Minibinder substitutions against quinol monooxygenase YgiN

The binder covers a mostly helical surface of quinol monooxygenase YgiN from Alphaproteobacteria, along with a neighbouring loop and strand. Acidic side chains lie among hydrophobic and small polar ones there. All structures and binding outcomes here are predicted from modelled interfaces, not measured.

Target sequence: MSKARLLVELDVIPDQADAFVAMFLSEFVSRSRTEDGCEQYELWRDPANPAKMTIIEVWRDQAALDVHLSQSWFGDWAPKMEAMQATPLVVRALASVED

Starting binder, 94 residues: MVLEGLSEEEVKEALEELKRMVREILEKYPGFGVMVHVIAAVARLLERGDKSVVDPEKIEQMKKILEKSKAREIVKEAFKYLIELLEALLEAQQ

This is the structural model for those sequences.
Amino acid sequence: MSKARLLVELDVIPDQADAFVAMFLSEFVSRSRTEDGCEQYELWRDPANPAKMTIIEVWRDQAALDVHLSQSWFGDWAPKMEAMQATPLVVRALASVED
Amino acid sequence: MVLEGLSEEEVKEALEELKRMVREILEKYPGFGVMVHVIAAVARLLERGDKSVVDPEKIEQMKKILEKSKAREIVKEAFKYLIELLEALLEAQQ
């Protein structure tokens, strides 16, 4: 099966952007990178508008991503993320043309 | 829908209904929050026979997500339907 690749776009409430980065690195990035099948998990931000951010994810296959999304710790973390969002997430599931 | 004593056929029907709900939401509201992706992921895990999500602690966490969510009502209704399916599956494992 091909890899599961996501670009997750979000706008953070501007005066909370640095706090969001700190929270996301400590709680989402560090844990997600230890999961079986995680090949890439990063947070990127637009240098011209630092509150506009994208989560970059690559998983070995869809099953690995499904397991990630089923983790019980999302129950504690999703509200923290939503509280800092200015807009709902935009999730784009993509395939590399080289897959 | 009362989901007690589910047969394999009833589980399959419930999963097809969840997939229909997810498609409807995605067609109507592209770029929504994480809840619909969780629904789709759990549905796929159940279709593969992965019962790890049929777990009291995970179900309780999903109820907390639903309670605190600011998602659209159509998303919350699909999430609630998933929770009810998982609760019925948990009871059937007893």

Substitutions are always in the binder. Each mutant is made from the running best, initially the starting binder, and compared with it.

1. Would R48L+K58L help or hurt the interaction? R48, in binder helix 3, rests on target A63 and forms a salt bridge with target D66, while K58, in helix 4, grazes target S70. It is predicted to hurt greatly. No reliable pose emerges, perhaps because leucine cannot pair with the aspartate's charge.

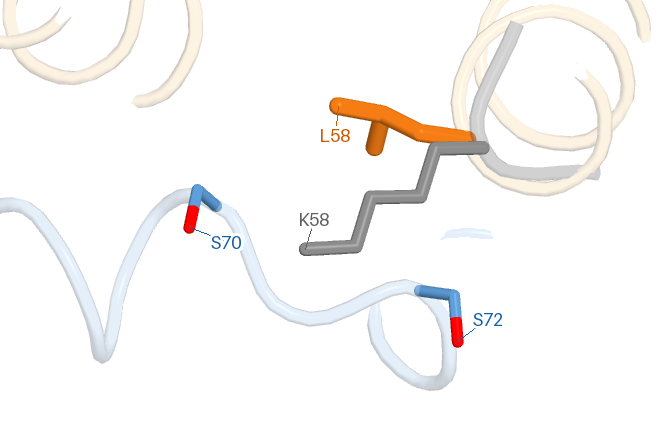
K58L is overlaid on the earlier pose near target S70 and S72, with the old side chain gray, the new one orange and target residues blue. Throughout, dashed lines are the polar contacts of just the one model drawn; a bond that most other predictions lack is treated as absent in the text.

2. Does R44M+V53I outperform the running best? R44, in helix 3, lies against target Q62 and forms a salt bridge with D66; binder loop residue V53 brushes target S70. No, its predicted binding is far worse. Its placement is uncertain, and losing a polar partner for target D66 may be why.

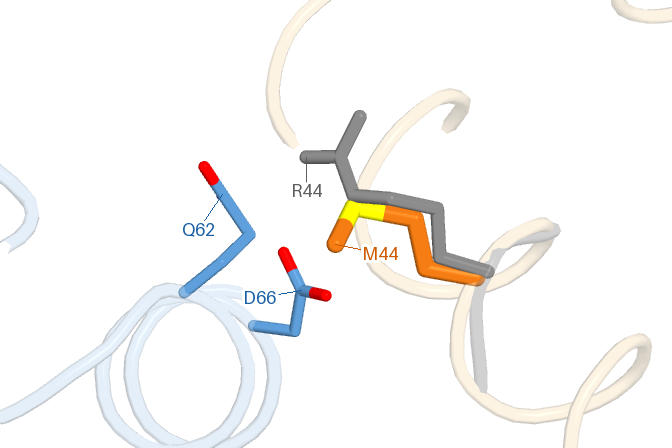
R44M is laid onto the earlier pose beside target Q62 and D66.

3. Does F32S+V38I reduce affinity? Binder loop residue F32 skims target P88, L89 and V91, and V38, in helix 3, just reaches target L69. No, predicted affinity rises greatly, and both substitutions are carried forward. S32 makes no steady contact, while I38 settles against target F74. The larger hydrophobic side chain may fit better, though removing phenylalanine could also contribute.

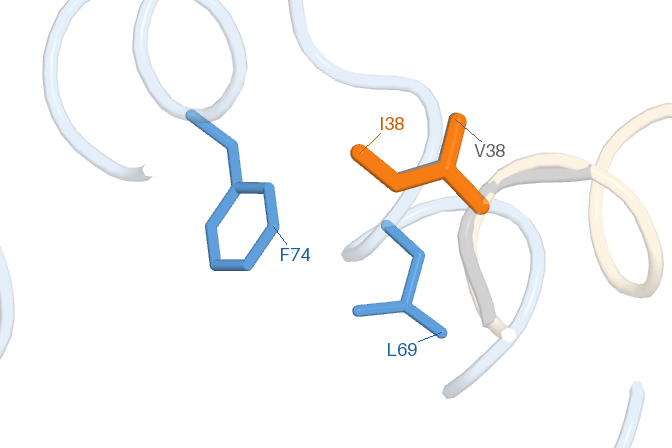
V38I is shown with target L69 and F74.

4. Does R44N+L85V improve on the running best? R44 meets target Q62 and pairs with D66, whereas L85, in binder helix 5, has no steady target contact. Yes, predicted binding improves, and both are kept. N44 hydrogen-bonds to target D66, suggesting that a short amide can replace the salt bridge; V85 stays off the interface. Binder G33 gains a backbone hydrogen bond with target L89, while binder V34 loses its packing there.

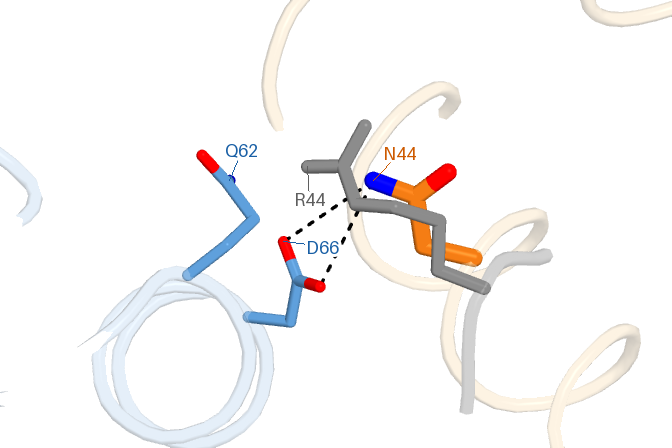
R44N is shown with target Q62 and D66.

5. Would A41I+K58T help or hurt? A41, in helix 3, sits against target D66 and L69, and binder K58 now hydrogen-bonds to the backbone of target S70. It hurts predicted binding badly, leaving no dependable pose. Isoleucine may crowd the alanine's site, and threonine may be too short to reach that backbone.

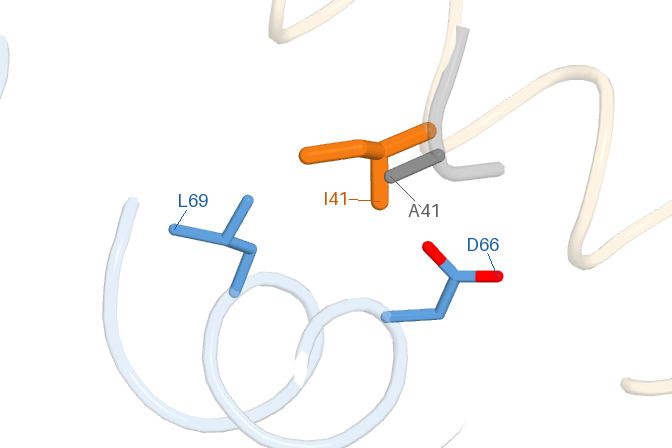
A41I is shown with target D66 and L69.

6. Is it correct that H37V+L45H outperforms the running best? In helix 3, H37 leans on target V91, and L45 on target D66 and V67. No, it is predicted to fall far short. The binder finds no convincing placement, possibly because valine lacks histidine's reach or histidine is too polar to replace leucine.

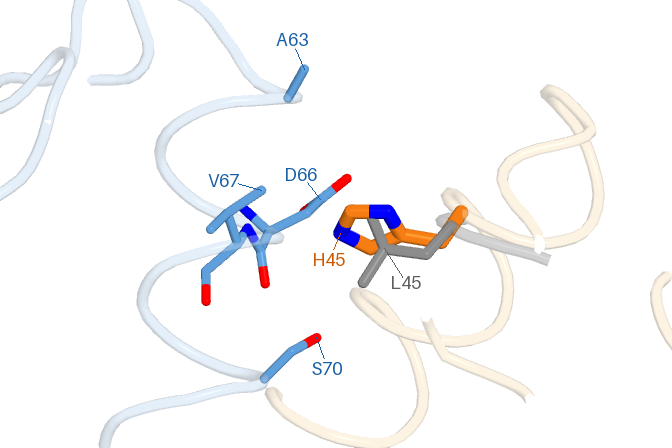
L45H is shown with target A63, D66, V67 and S70.

7. Does G31Y+Q61D reduce affinity? Binder loop residue G31 grazes target P88, L89 and V90; Q61, in helix 4, rests on target S72 and G75. Yes, predicted affinity drops sharply. The pose shifts, with Y31 against target V90 and D61 retaining only target G75. Lost loop flexibility or a new negative charge near target D76 could be responsible.

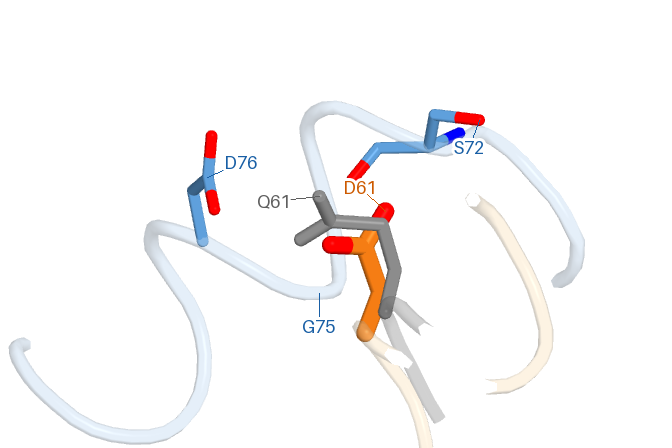
Q61D is shown with target S72, G75 and D76.

8. Does I38V+R48K improve binding? I38 now lightly touches target L69 and F74, and R48 holds target A63 and D66. No, predicted binding declines steeply. In a shifted pose, V38 meets target W73, while K48 only brushes target A63 and makes no salt bridge. The backbone bond from G33 to target L89 gives way to one from S32 to target V91, and helix 4 loses some packing. Keeping the positive charge may not be enough without arginine's reach.

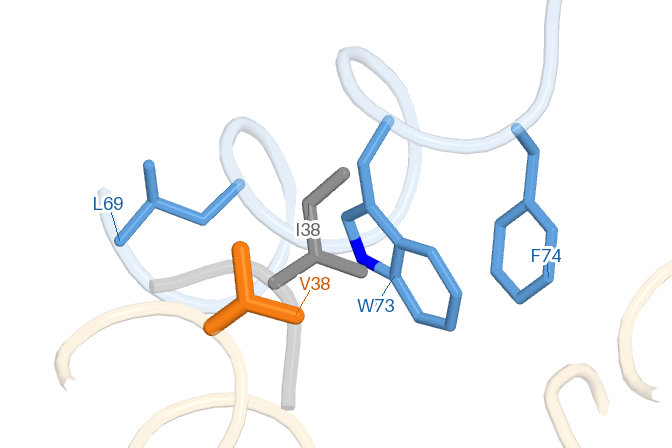
I38V is shown with target L69, W73 and F74.

9. Would K64N+S69D help or hurt? K64, in helix 4, forms a salt bridge with target D76, and binder loop residue S69 skims target E82. It is predicted to hurt severely. N64 has no steady contact and D69 lies near target E82, so an attraction is probably traded for repulsion. The binder shifts, losing some packing and its backbone bond to target L89.

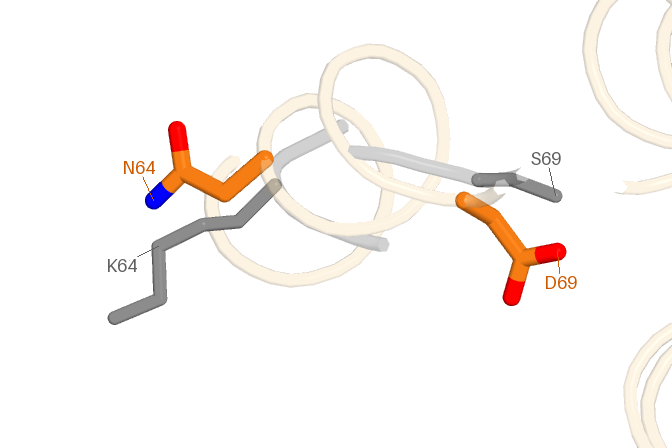
K64N+S69D is shown with the old binder laid onto the new pose and no target residue close enough to draw.

10. Does L45K+R48I outperform the running best? L45 covers target D66 and V67, beside R48 and its contacts with target A63 and D66. No, modelled binding is far poorer, with no trustworthy pose. Helix 3 probably suffers from giving up both a hydrophobic contact and a salt bridge.

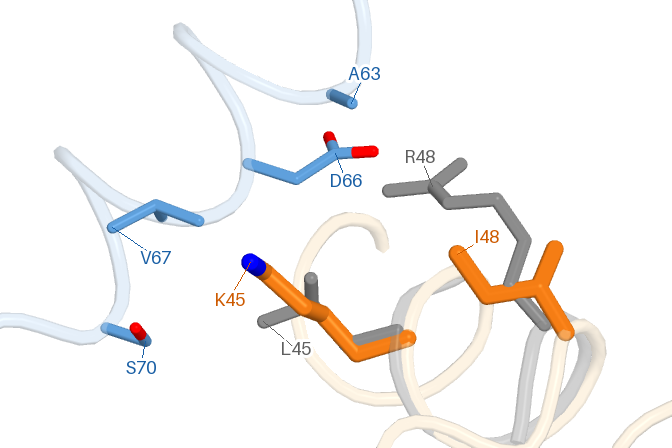
L45K+R48I is laid onto the earlier pose near target A63, D66, V67 and S70.

11. Does E57V+K58Y reduce affinity? In helix 4, E57 brushes target S72 and K58 bonds to the backbone of target S70. Yes, predicted affinity falls greatly, and the placement is unresolved. More hydrophobic side chains may suit these serines poorly.

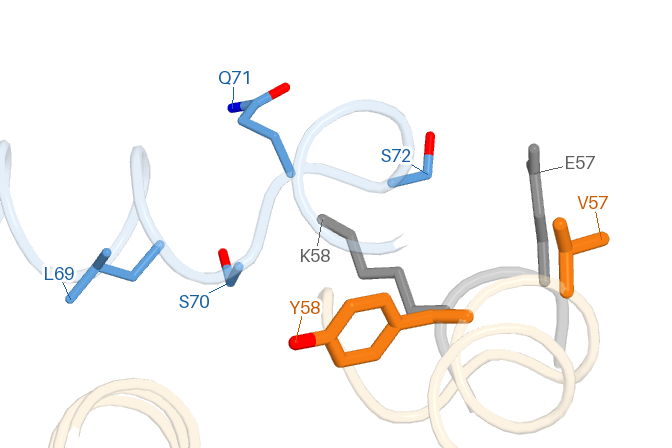
E57V+K58Y is shown with target L69, S70, Q71 and S72.

12. Does N44Y+Q61H improve on the running best? N44 hydrogen-bonds to target D66, and Q61 lies against target S72 and G75. No, predicted binding is much weaker. Without a reliable pose the cause is unclear, though either ring could be too bulky.

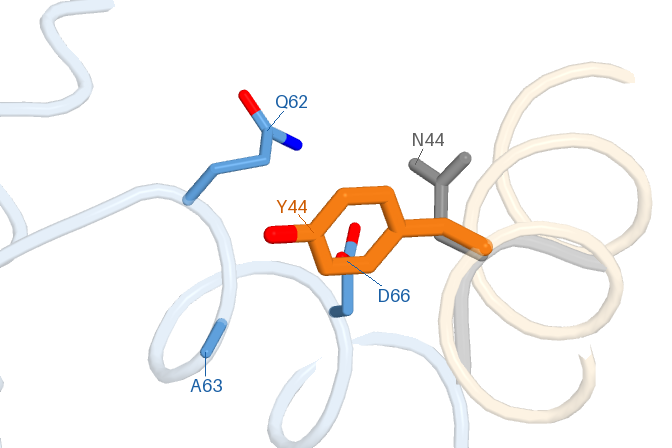
N44Y is laid onto the earlier pose near target Q62, A63 and D66.

13. Would R48K+A71G help or hurt? R48 engages target A63 and D66, while binder loop residue A71 just reaches target E82. It hurts greatly in the prediction. G71 has no steady contact, K48 again lacks the salt bridge, and the pose shifts with the same backbone bond exchange as mutant 8. The repetition points toward a need for arginine, although neither mutant isolates it.

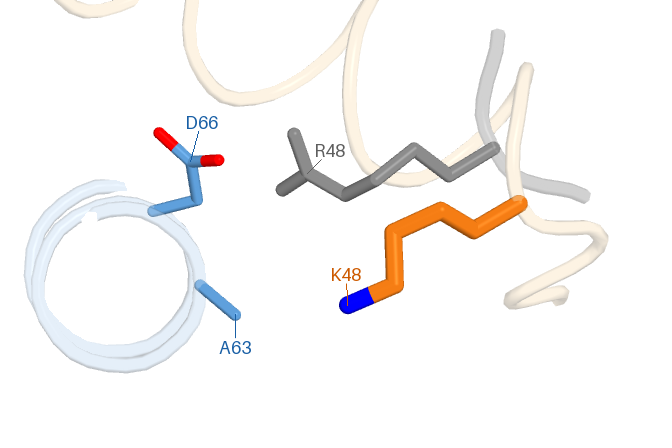
R48K is shown with target A63 and D66.

14. Is it correct that L45R+Q61E outperforms the running best? L45 rests on target D66 and V67, and Q61 on target S72 and G75. No, it is predicted to do far worse, and no clear pose emerges. Histidine, lysine and arginine at binder position 45 all accompany large losses, suggesting a hydrophobic preference despite the nearby aspartate.

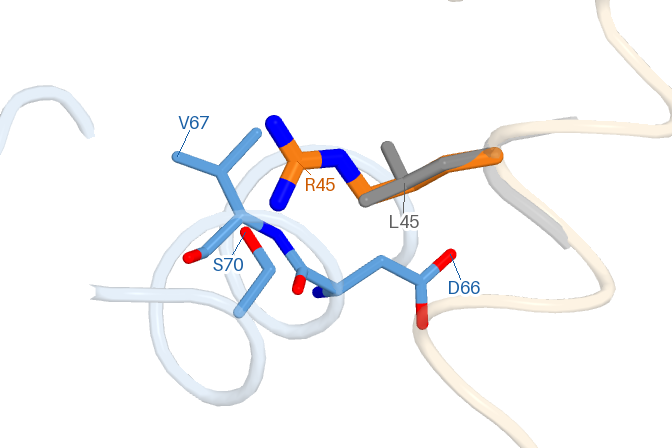
L45R is laid onto the earlier pose near target D66, V67 and S70.

15. Does V34W+S69Y reduce affinity? V34, in helix 3, sits against target F74, and binder S69 grazes target E82. Yes, predicted affinity is far lower. Yet W34 reaches target V8, L69, F74, A78, M81 and L89, and Y69 meets target A78, P79 and E82. Binder I65 loses its packing against target P79, but the contacts do not readily explain so large a decline.

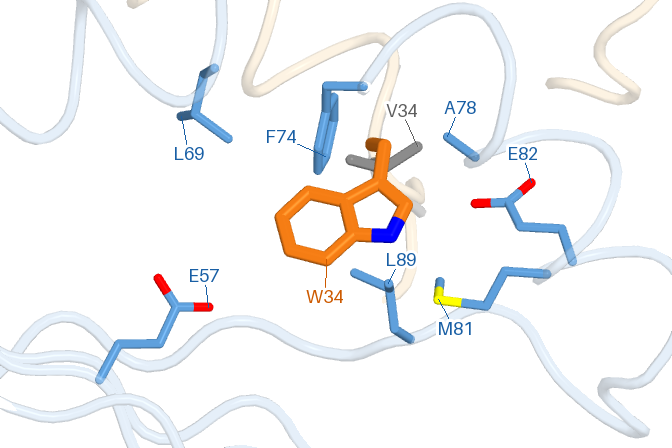
V34W is shown with target residues including L69, F74, A78, M81 and L89.

16. Does G31L+K68T improve binding? G31 skims target P88, L89 and V90, and K68, in helix 4, leans on target P79. No, predicted binding declines greatly. L31 meets target V90 and R92, and T68 still contacts target P79. The backbone bond moves as in mutant 8, and binder I65 leaves target P79, although binder V34 and Q61 gain contacts. As in mutant 7, the loop may need glycine's flexibility.

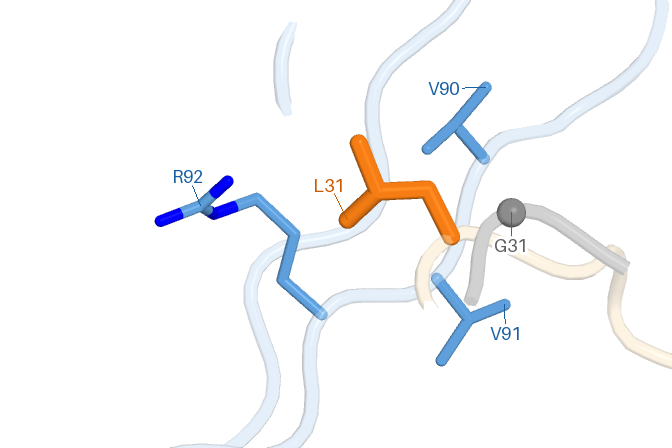
G31L is shown near target V90, V91 and R92, with the old binder laid onto the new pose.

17. Would Q61G+E91K help or hurt? Q61 rests on target S72 and G75, while E91, in binder helix 5, has no steady target contact. It is predicted to help, and both are kept. G61 only grazes those two residues, and K91 stays off the interface. Binder E57, K64 and I65 gain packing against target S72, G75 and A78, respectively. Removing the side chain may let helix 4 settle closer, though E91K could contribute.

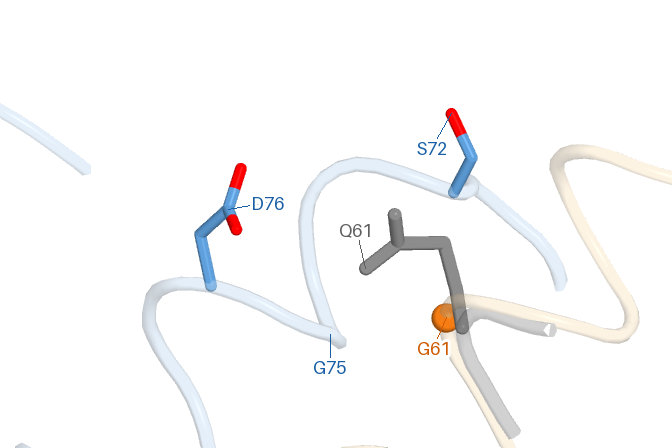
Q61G is shown with target S72, G75 and D76.

The overall best is mutant 17, which carries F32S+V38I+R44N+Q61G+L85V+E91K. It has a confidently modelled interface and is predicted to bind far better than the starting binder.

Final sequence: MVLEGLSEEEVKEALEELKRMVREILEKYPGSGVMVHIIAAVANLLERGDKSVVDPEKIEGMKKILEKSKAREIVKEAFKYLIEVLEALLKAQQ

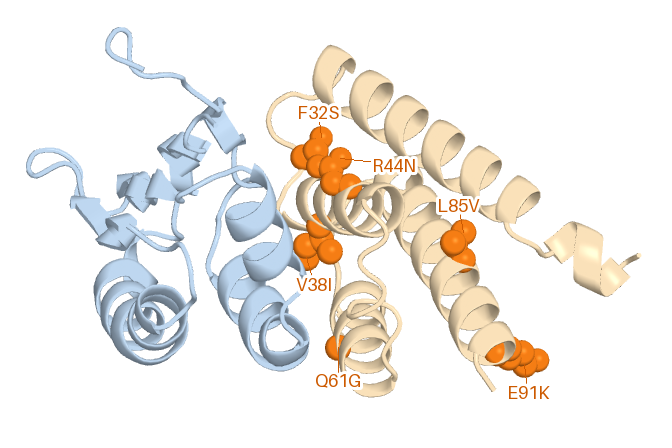
The whole final complex shows the target in pale blue and the binder in pale orange, with side chains that differ from the start as orange spheres.

What does this target want from a binder? Because substitutions come in pairs, preferences at single positions are inferences. On binder helix 3, the predictions favor surrounding target D66 with a small A41, a hydrogen-bonding N44, a hydrophobic L45 and a salt-bridging R48. They also favor I38 near target F74, H37 against target V91, and a loop that lets G33 bond to the backbone of target L89.

On binder helix 4, they favor polar E57 and K58 beside the target's serines, glycine at 61, positive K64 opposite target D76, and hydrophobic I65 across target F74, G75, A78 and P79, with binder K68 also against that proline.

They disfavor replacing binder R48, even with lysine, as well as polar or charged residues at binder position 45, acids facing target D76 or E82, and added bulk at binder positions 31, 34 and 41, even where it brings more contacts.